The starting design is an antibody Fv modelled against a LuxR C-terminal-related transcriptional regulator from Mycolicibacterium. Its heavy chain reaches a target loop and the neighbouring helices, while its light chain lies mostly along helical surface. All structures and binding effects here are computed, not measured.

Target sequence: MTTTRNATSDGCSCGFRQGQHLTSTATARPHLTERQREVILAWLQYGTKERVAEELFVTASTVKTHLQRVRQSYTDAGRPASSKFALFIRAVQDGLIDIRDDEMLRRFFANHDDR

Starting design: VH: DVQLQESGPSLVKPSQTLSLTCSVTGDSITSDRWSWIRKFPGNRLEYMGFVNDDGKTYYNPSLKSRISITRDTSKNQYYLDLNSVTTEDTATYYCANLANGYWGQGTLVTVSA VL: DIVLTQSPATLSVTPGNSVSLSCRASQSVSIFLHWYQQKSHESPRLLIKYTSSRESGIPSRFSGSGSGTDFTLSINSVETEDFGMYFCQQSSGRDYTFGGGTKLEIK

Numbering is sequential along each chain. Binder residues are marked heavy or light, and unmarked residues belong to the target. Heavy Asp32 and Asp53 form salt bridges with Arg35, heavy CDR-H2 gathers around the Phe57–Thr59 loop, and light Lys49 pairs with Glu34. Each mutant is compared with the reference, the best design so far.

Against the target, the light p.Ser28Phe + light p.Gly93Pro mutant is predicted to perform worse than the reference. Light Ser28 (CDR-L1) hydrogen-bonds to Arg107, and the light Gly93 backbone (CDR-L3) to Glu55. Phenylalanine lacks the hydroxyl and proline constrains the backbone, so either could be responsible, but the mutant has no reliable pose to inspect.

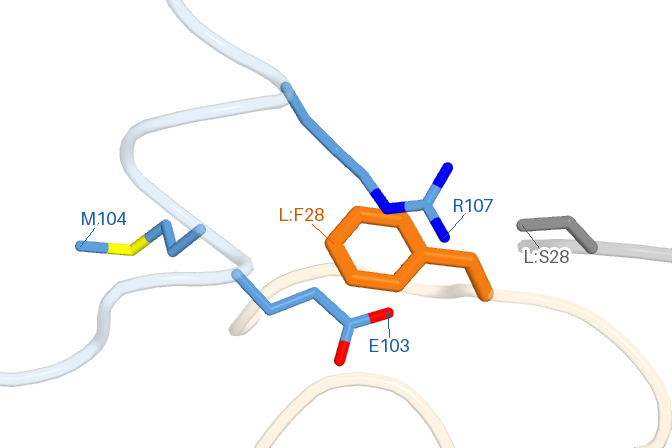
Light p.Ser28Phe near Glu103, Met104 and Arg107, with the old side chain gray, the new one orange and target residues blue. In every panel, a dashed line is a polar contact in that particular model; the text follows the consensus of the predictions, so the two can differ.

Carrying light p.Leu33Phe + light p.Arg94Gly, the modelled complex appears far more stable. Light position 33 (CDR-L1) has no lasting contact either way, and glycine gives up most of the packing of light Arg94 (CDR-L3) on Phe57. The benefit may be indirect: heavy Arg33 trades a hydrogen bond to the Leu56 backbone for a salt bridge with Glu38, and light Phe32 shifts onto Glu38 and Ala42. Both mutations enter the reference.

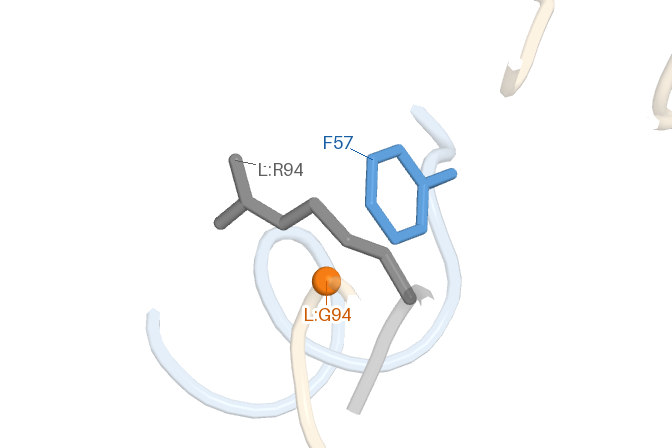
Light p.Arg94Gly beside Phe57, with the old binder superposed on the new pose.

Once heavy p.Asp53Glu + heavy p.Tyr58Ala are made, the predicted interaction is strengthened. In CDR-H2, heavy Glu53 keeps the salt bridge to Arg35 and the hydrogen bond to His66, and its longer side chain adds packing on Val58 and Thr62. Heavy Ala58 still touches Phe57, so the tyrosine ring seems dispensable. The pair is carried forward.

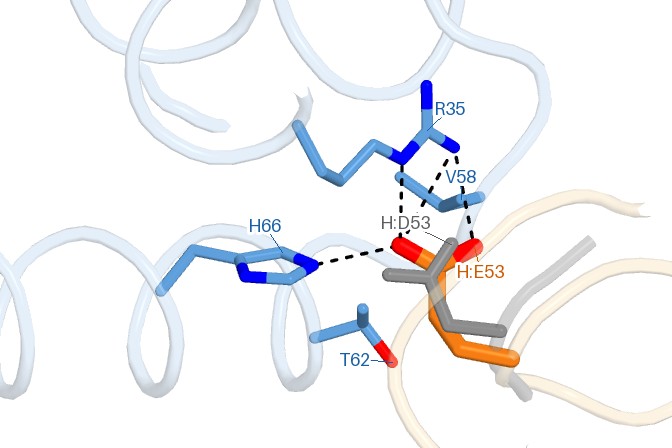
Heavy p.Asp53Glu among Arg35, Val58, Thr62 and His66.

The heavy p.Ala99Ile + light p.Glu55Val mutant is expected to engage the target more strongly. Heavy Ala99 (CDR-H3) only grazes Glu34 and Glu38, whereas isoleucine packs on both and on Arg35, plausibly filling space against their aliphatic stems. Light position 55 (CDR-L2) stays off the target, though an indirect contribution is possible. Light Ile31 also gains packing and a backbone hydrogen bond with Tyr46. This becomes the reference.

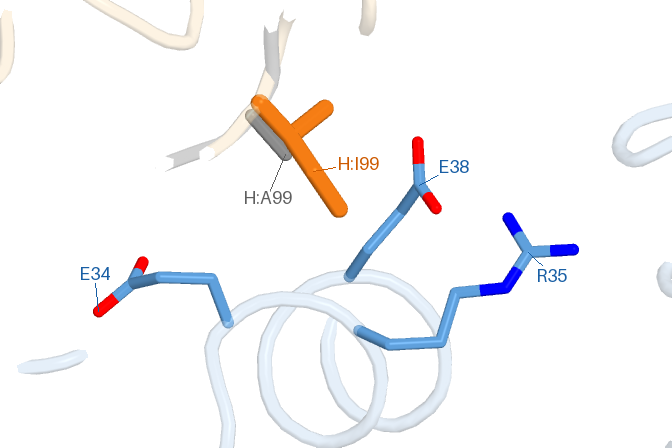
Heavy p.Ala99Ile beside Glu34, Arg35 and Glu38.

The heavy p.Arg33Met + light p.Tyr50Arg mutant performs worse in prediction. Methionine in CDR-H1 still packs on Arg35 but cannot keep the salt bridge to Glu38. Light Arg50 (CDR-L2) retains contact with Leu41 and adds a salt bridge to Glu34, apparently too little compensation, especially as heavy Asp32 also loses its pairing with Arg35.

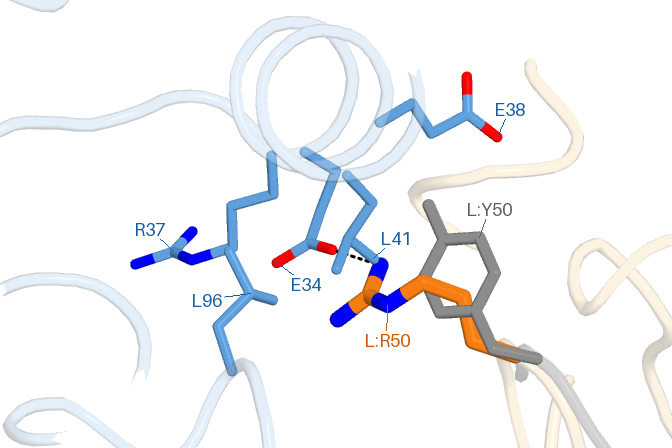
Light p.Tyr50Arg near Glu34, Arg37, Glu38, Leu41 and Leu96.

With heavy p.Asn100Lys + light p.Gly93Tyr, the modelled complex appears less stable. Heavy Lys100 (CDR-H3) rests on Glu34 as asparagine does, without forming a salt bridge. Light Tyr93 keeps the backbone bond to Glu55 and adds packing on Glu54 and Glu55, but light Ile31 lets go of Tyr46. The reference stands.

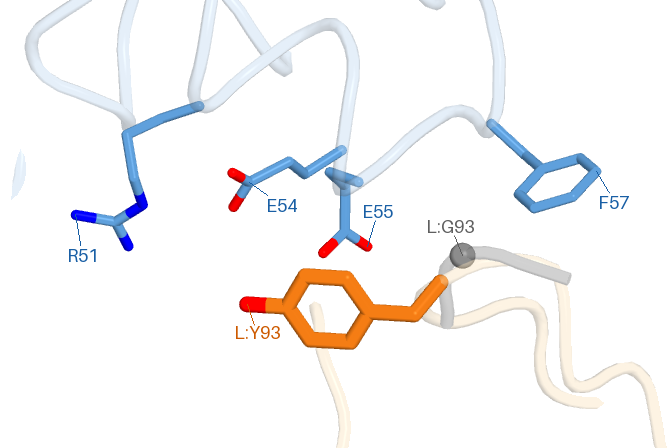
Light p.Gly93Tyr near Arg51, Glu54, Glu55 and Phe57.

After light p.Thr51Ile + light p.Gly93Lys, the predicted interaction is about preserved. Light position 51 (CDR-L2) goes from no steady contact to brushing Arg107. Light Lys93 adds a salt bridge to Glu54, while light Ile31 loses Leu41 and Tyr46, so gains and losses may cancel. Neither mutation is kept.

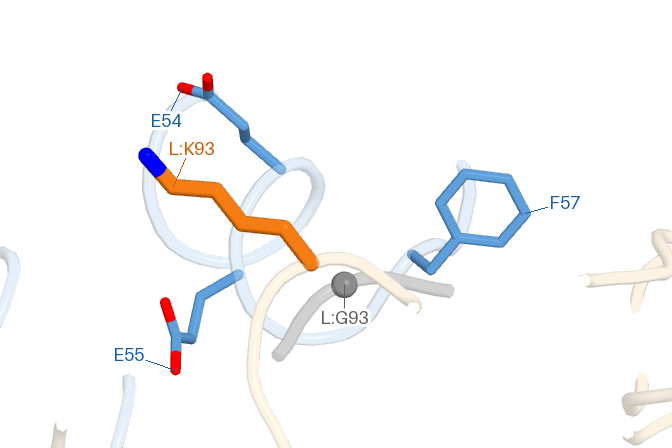
Light p.Gly93Lys beside Glu54, Glu55 and Phe57.

The light p.Ser53Gln + light p.Gly93Lys mutant is computed to engage about as strongly as the reference, which stays. Glutamine in CDR-L2 reaches the Leu96 backbone with a hydrogen bond that serine does not make, and light Lys93 again pairs with Glu54. These added polar contacts may only repay the cost of displacing water.

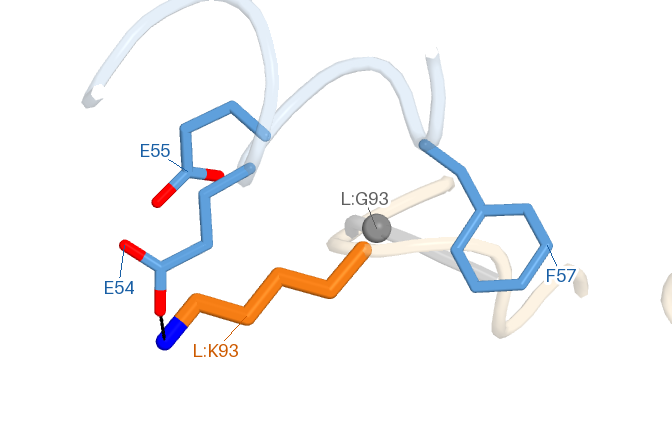
Light p.Gly93Lys with Glu54, Glu55 and Phe57.

Against the target, heavy p.Thr57Pro + light p.Gly93Tyr is predicted to perform worse. Heavy position 57 (CDR-H2) only skims Phe57 with either residue. Light Tyr93 again lies on Glu54 and Glu55, while the heavy Asp32–Arg35 and light Ile31–Tyr46 bonds disappear. Both mutants with this tyrosine fall behind, which casts suspicion on it without isolating it.

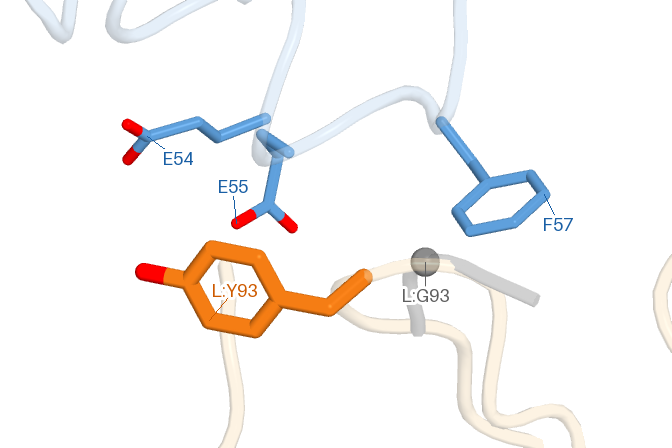
Light p.Gly93Tyr beside Glu54, Glu55 and Phe57.

Carrying light p.Ser53Gln + light p.Tyr96Ile, the modelled complex appears about as stable. Light Gln53 bonds to the Leu96 backbone and packs on Met104, and light position 96 (CDR-L3) has no steady contact before or after. Heavy Arg33 swaps Glu38 for the Leu56 backbone, so losing that salt bridge is not always decisive. The reference is unchanged.

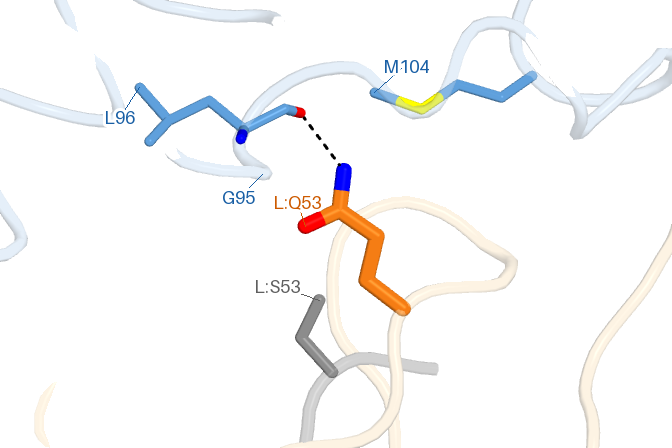
Light p.Ser53Gln near Gly95, Leu96 and Met104.

Once heavy p.Phe50Ile + heavy p.Asp54Phe are made, the predicted interaction is undermined. Heavy Ile50 still packs on Phe57. Heavy Asp54, also in CDR-H2, hydrogen-bonds to Thr59 and Thr62, but phenylalanine merely leans on Thr59, probably leaving these polar groups poorly satisfied. Heavy Glu53 also loses its salt bridge to Arg35.

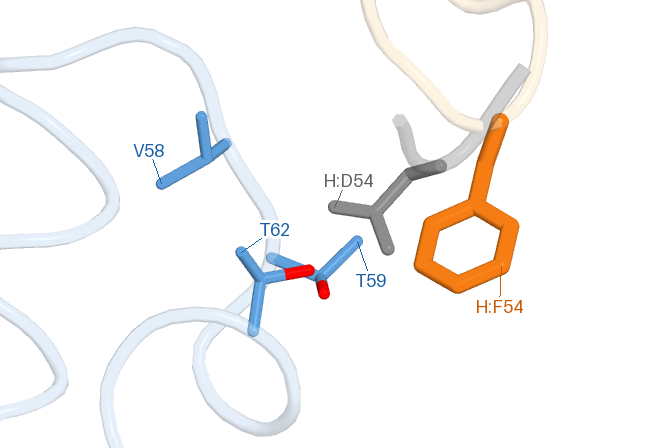
Heavy p.Asp54Phe beside Val58, Thr59 and Thr62.

The heavy p.Arg33Tyr + light p.Gly93Lys mutant is expected to engage less strongly. Heavy Tyr33 packs on Arg35 but forfeits the Glu38 salt bridge. Light Lys93 pairs with Glu54, as it does in two mutants that match the reference, so the lost arginine is the likelier cause.

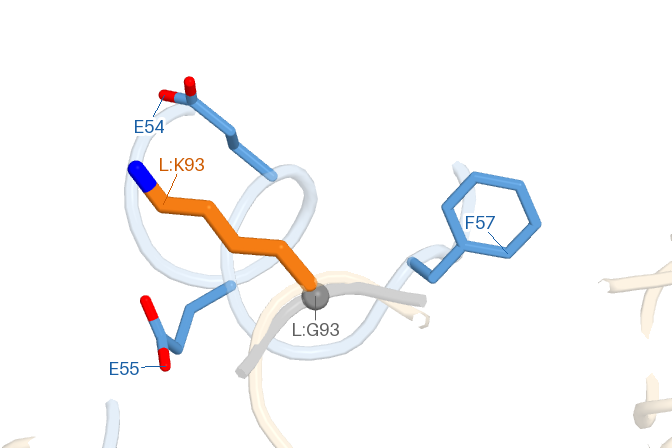
Light p.Gly93Lys near Glu54, Glu55 and Phe57.

The heavy p.Arg33Asn + heavy p.Asp54Asn mutant performs worse in prediction. Heavy Asn33 hydrogen-bonds to Arg35 instead of pairing with Glu38, and heavy Asn54 holds Thr62 but loses Thr59. The heavy Asp32 salt bridge goes too. Neutral amides seem poor stand-ins at one or both positions.

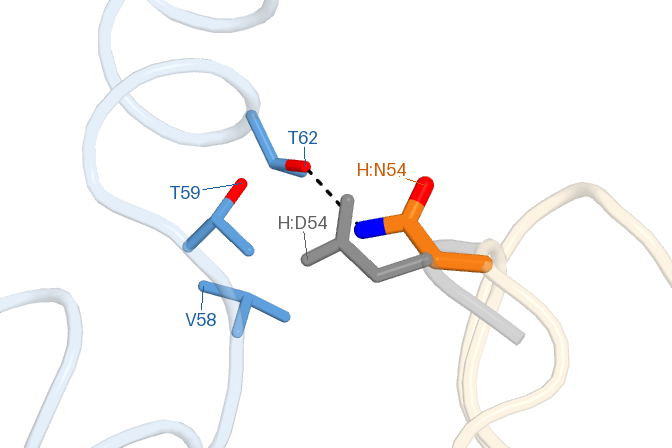
Heavy p.Asp54Asn beside Val58, Thr59 and Thr62.

With heavy p.Ile99Tyr + heavy p.Asn100Tyr, the modelled complex appears far less stable. The original residues fit against the helix bearing Glu34, and two aromatic rings may overcrowd it. No dependable pose emerges, so this remains a guess.

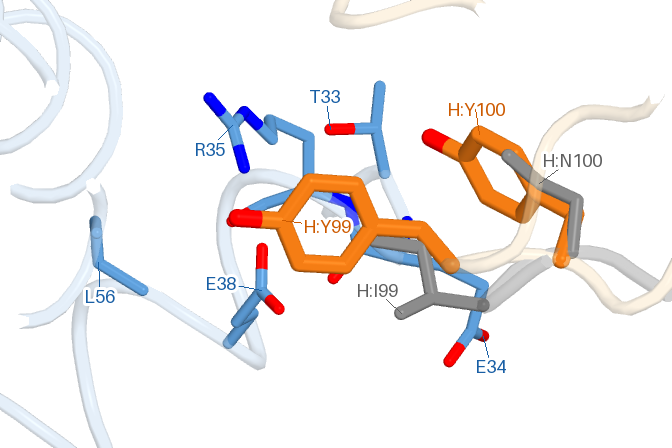
Heavy p.Ile99Tyr + heavy p.Asn100Tyr, superposed on the earlier pose, near Thr33, Glu34, Arg35, Glu38 and Leu56.

After heavy p.Ile99Arg + light p.Gly93Lys, the predicted interaction is severely undermined. Heavy Arg99 keeps the packing of isoleucine and takes over the Glu38 salt bridge from heavy Arg33, but brings another positive charge close to Arg35. Light Lys93 makes its usual Glu54 pairing and is tolerated elsewhere, which points to the new arginine.

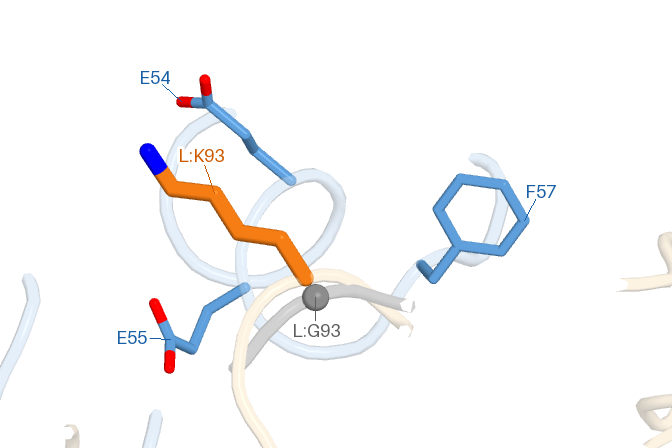
Light p.Gly93Lys alongside Glu54, Glu55 and Phe57.

The heavy p.Arg33Tyr + light p.Ser92Thr mutant is computed to engage less strongly. Light position 92 (CDR-L3) hardly reaches Glu55 with either side chain. Heavy Tyr33 again lacks the Glu38 salt bridge, and light Ile31 loses Tyr46. A repeated loss with a different partner mutation strengthens the case for arginine.

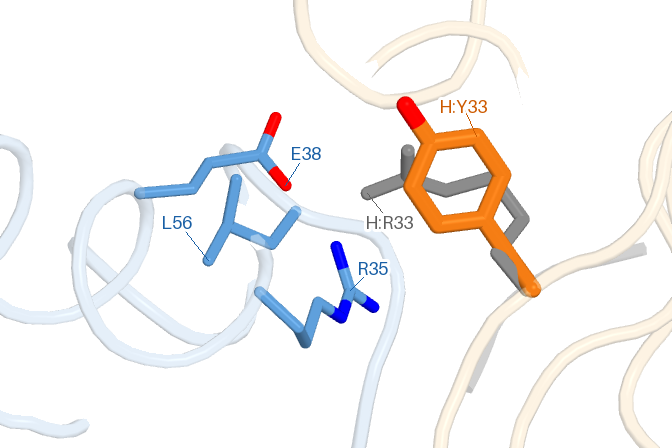
Heavy p.Arg33Tyr near Arg35, Glu38 and Leu56.

The best design overall carries heavy p.Asp53Glu + p.Tyr58Ala + p.Ala99Ile and light p.Leu33Phe + p.Glu55Val + p.Arg94Gly. It is predicted to bind far better than the start, with a confidently modelled interface.

Final design: VH: DVQLQESGPSLVKPSQTLSLTCSVTGDSITSDRWSWIRKFPGNRLEYMGFVNEDGKTAYNPSLKSRISITRDTSKNQYYLDLNSVTTEDTATYYCANLINGYWGQGTLVTVSA VL: DIVLTQSPATLSVTPGNSVSLSCRASQSVSIFFHWYQQKSHESPRLLIKYTSSRVSGIPSRFSGSGSGTDFTLSINSVETEDFGMYFCQQSSGGDYTFGGGTKLEIK

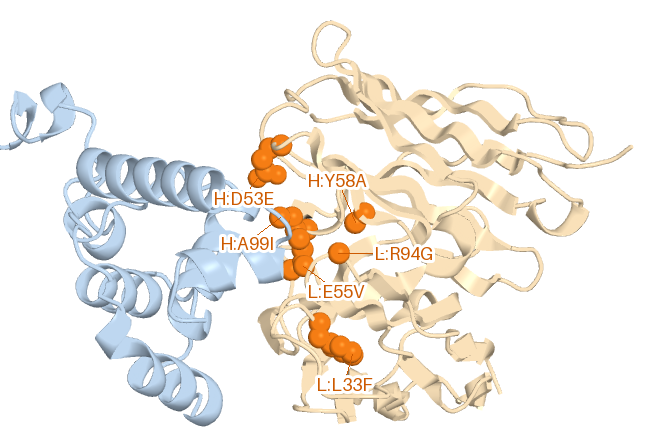
The final complex, target pale blue and binder pale orange, with side chains that differ from the start as orange spheres.

On this target, the predictions favor matching the charges of one helix: acids at heavy 32 and 53 for Arg35, arginine at heavy 33 for Glu38, and lysine at light 49 for Glu34, with a moderately sized hydrophobic residue at heavy 99 packed against all three. They favor aspartate at heavy 54 for Thr59 and Thr62, packing around Phe57, and light Ile31, Phe32 and Tyr50 covering the surface around Leu41, Tyr46 and Leu56. Glycine suffices at light 93 and 94, and extra polar contacts to Glu54 or Leu96 bring no clear gain. Because mutations come in pairs, individual effects are inferred, but the changes to avoid appear to be replacing heavy Arg33 or Asp54, putting tyrosine at light 93, and above all adding positive charge at heavy 99 or aromatic bulk across heavy 99 and 100.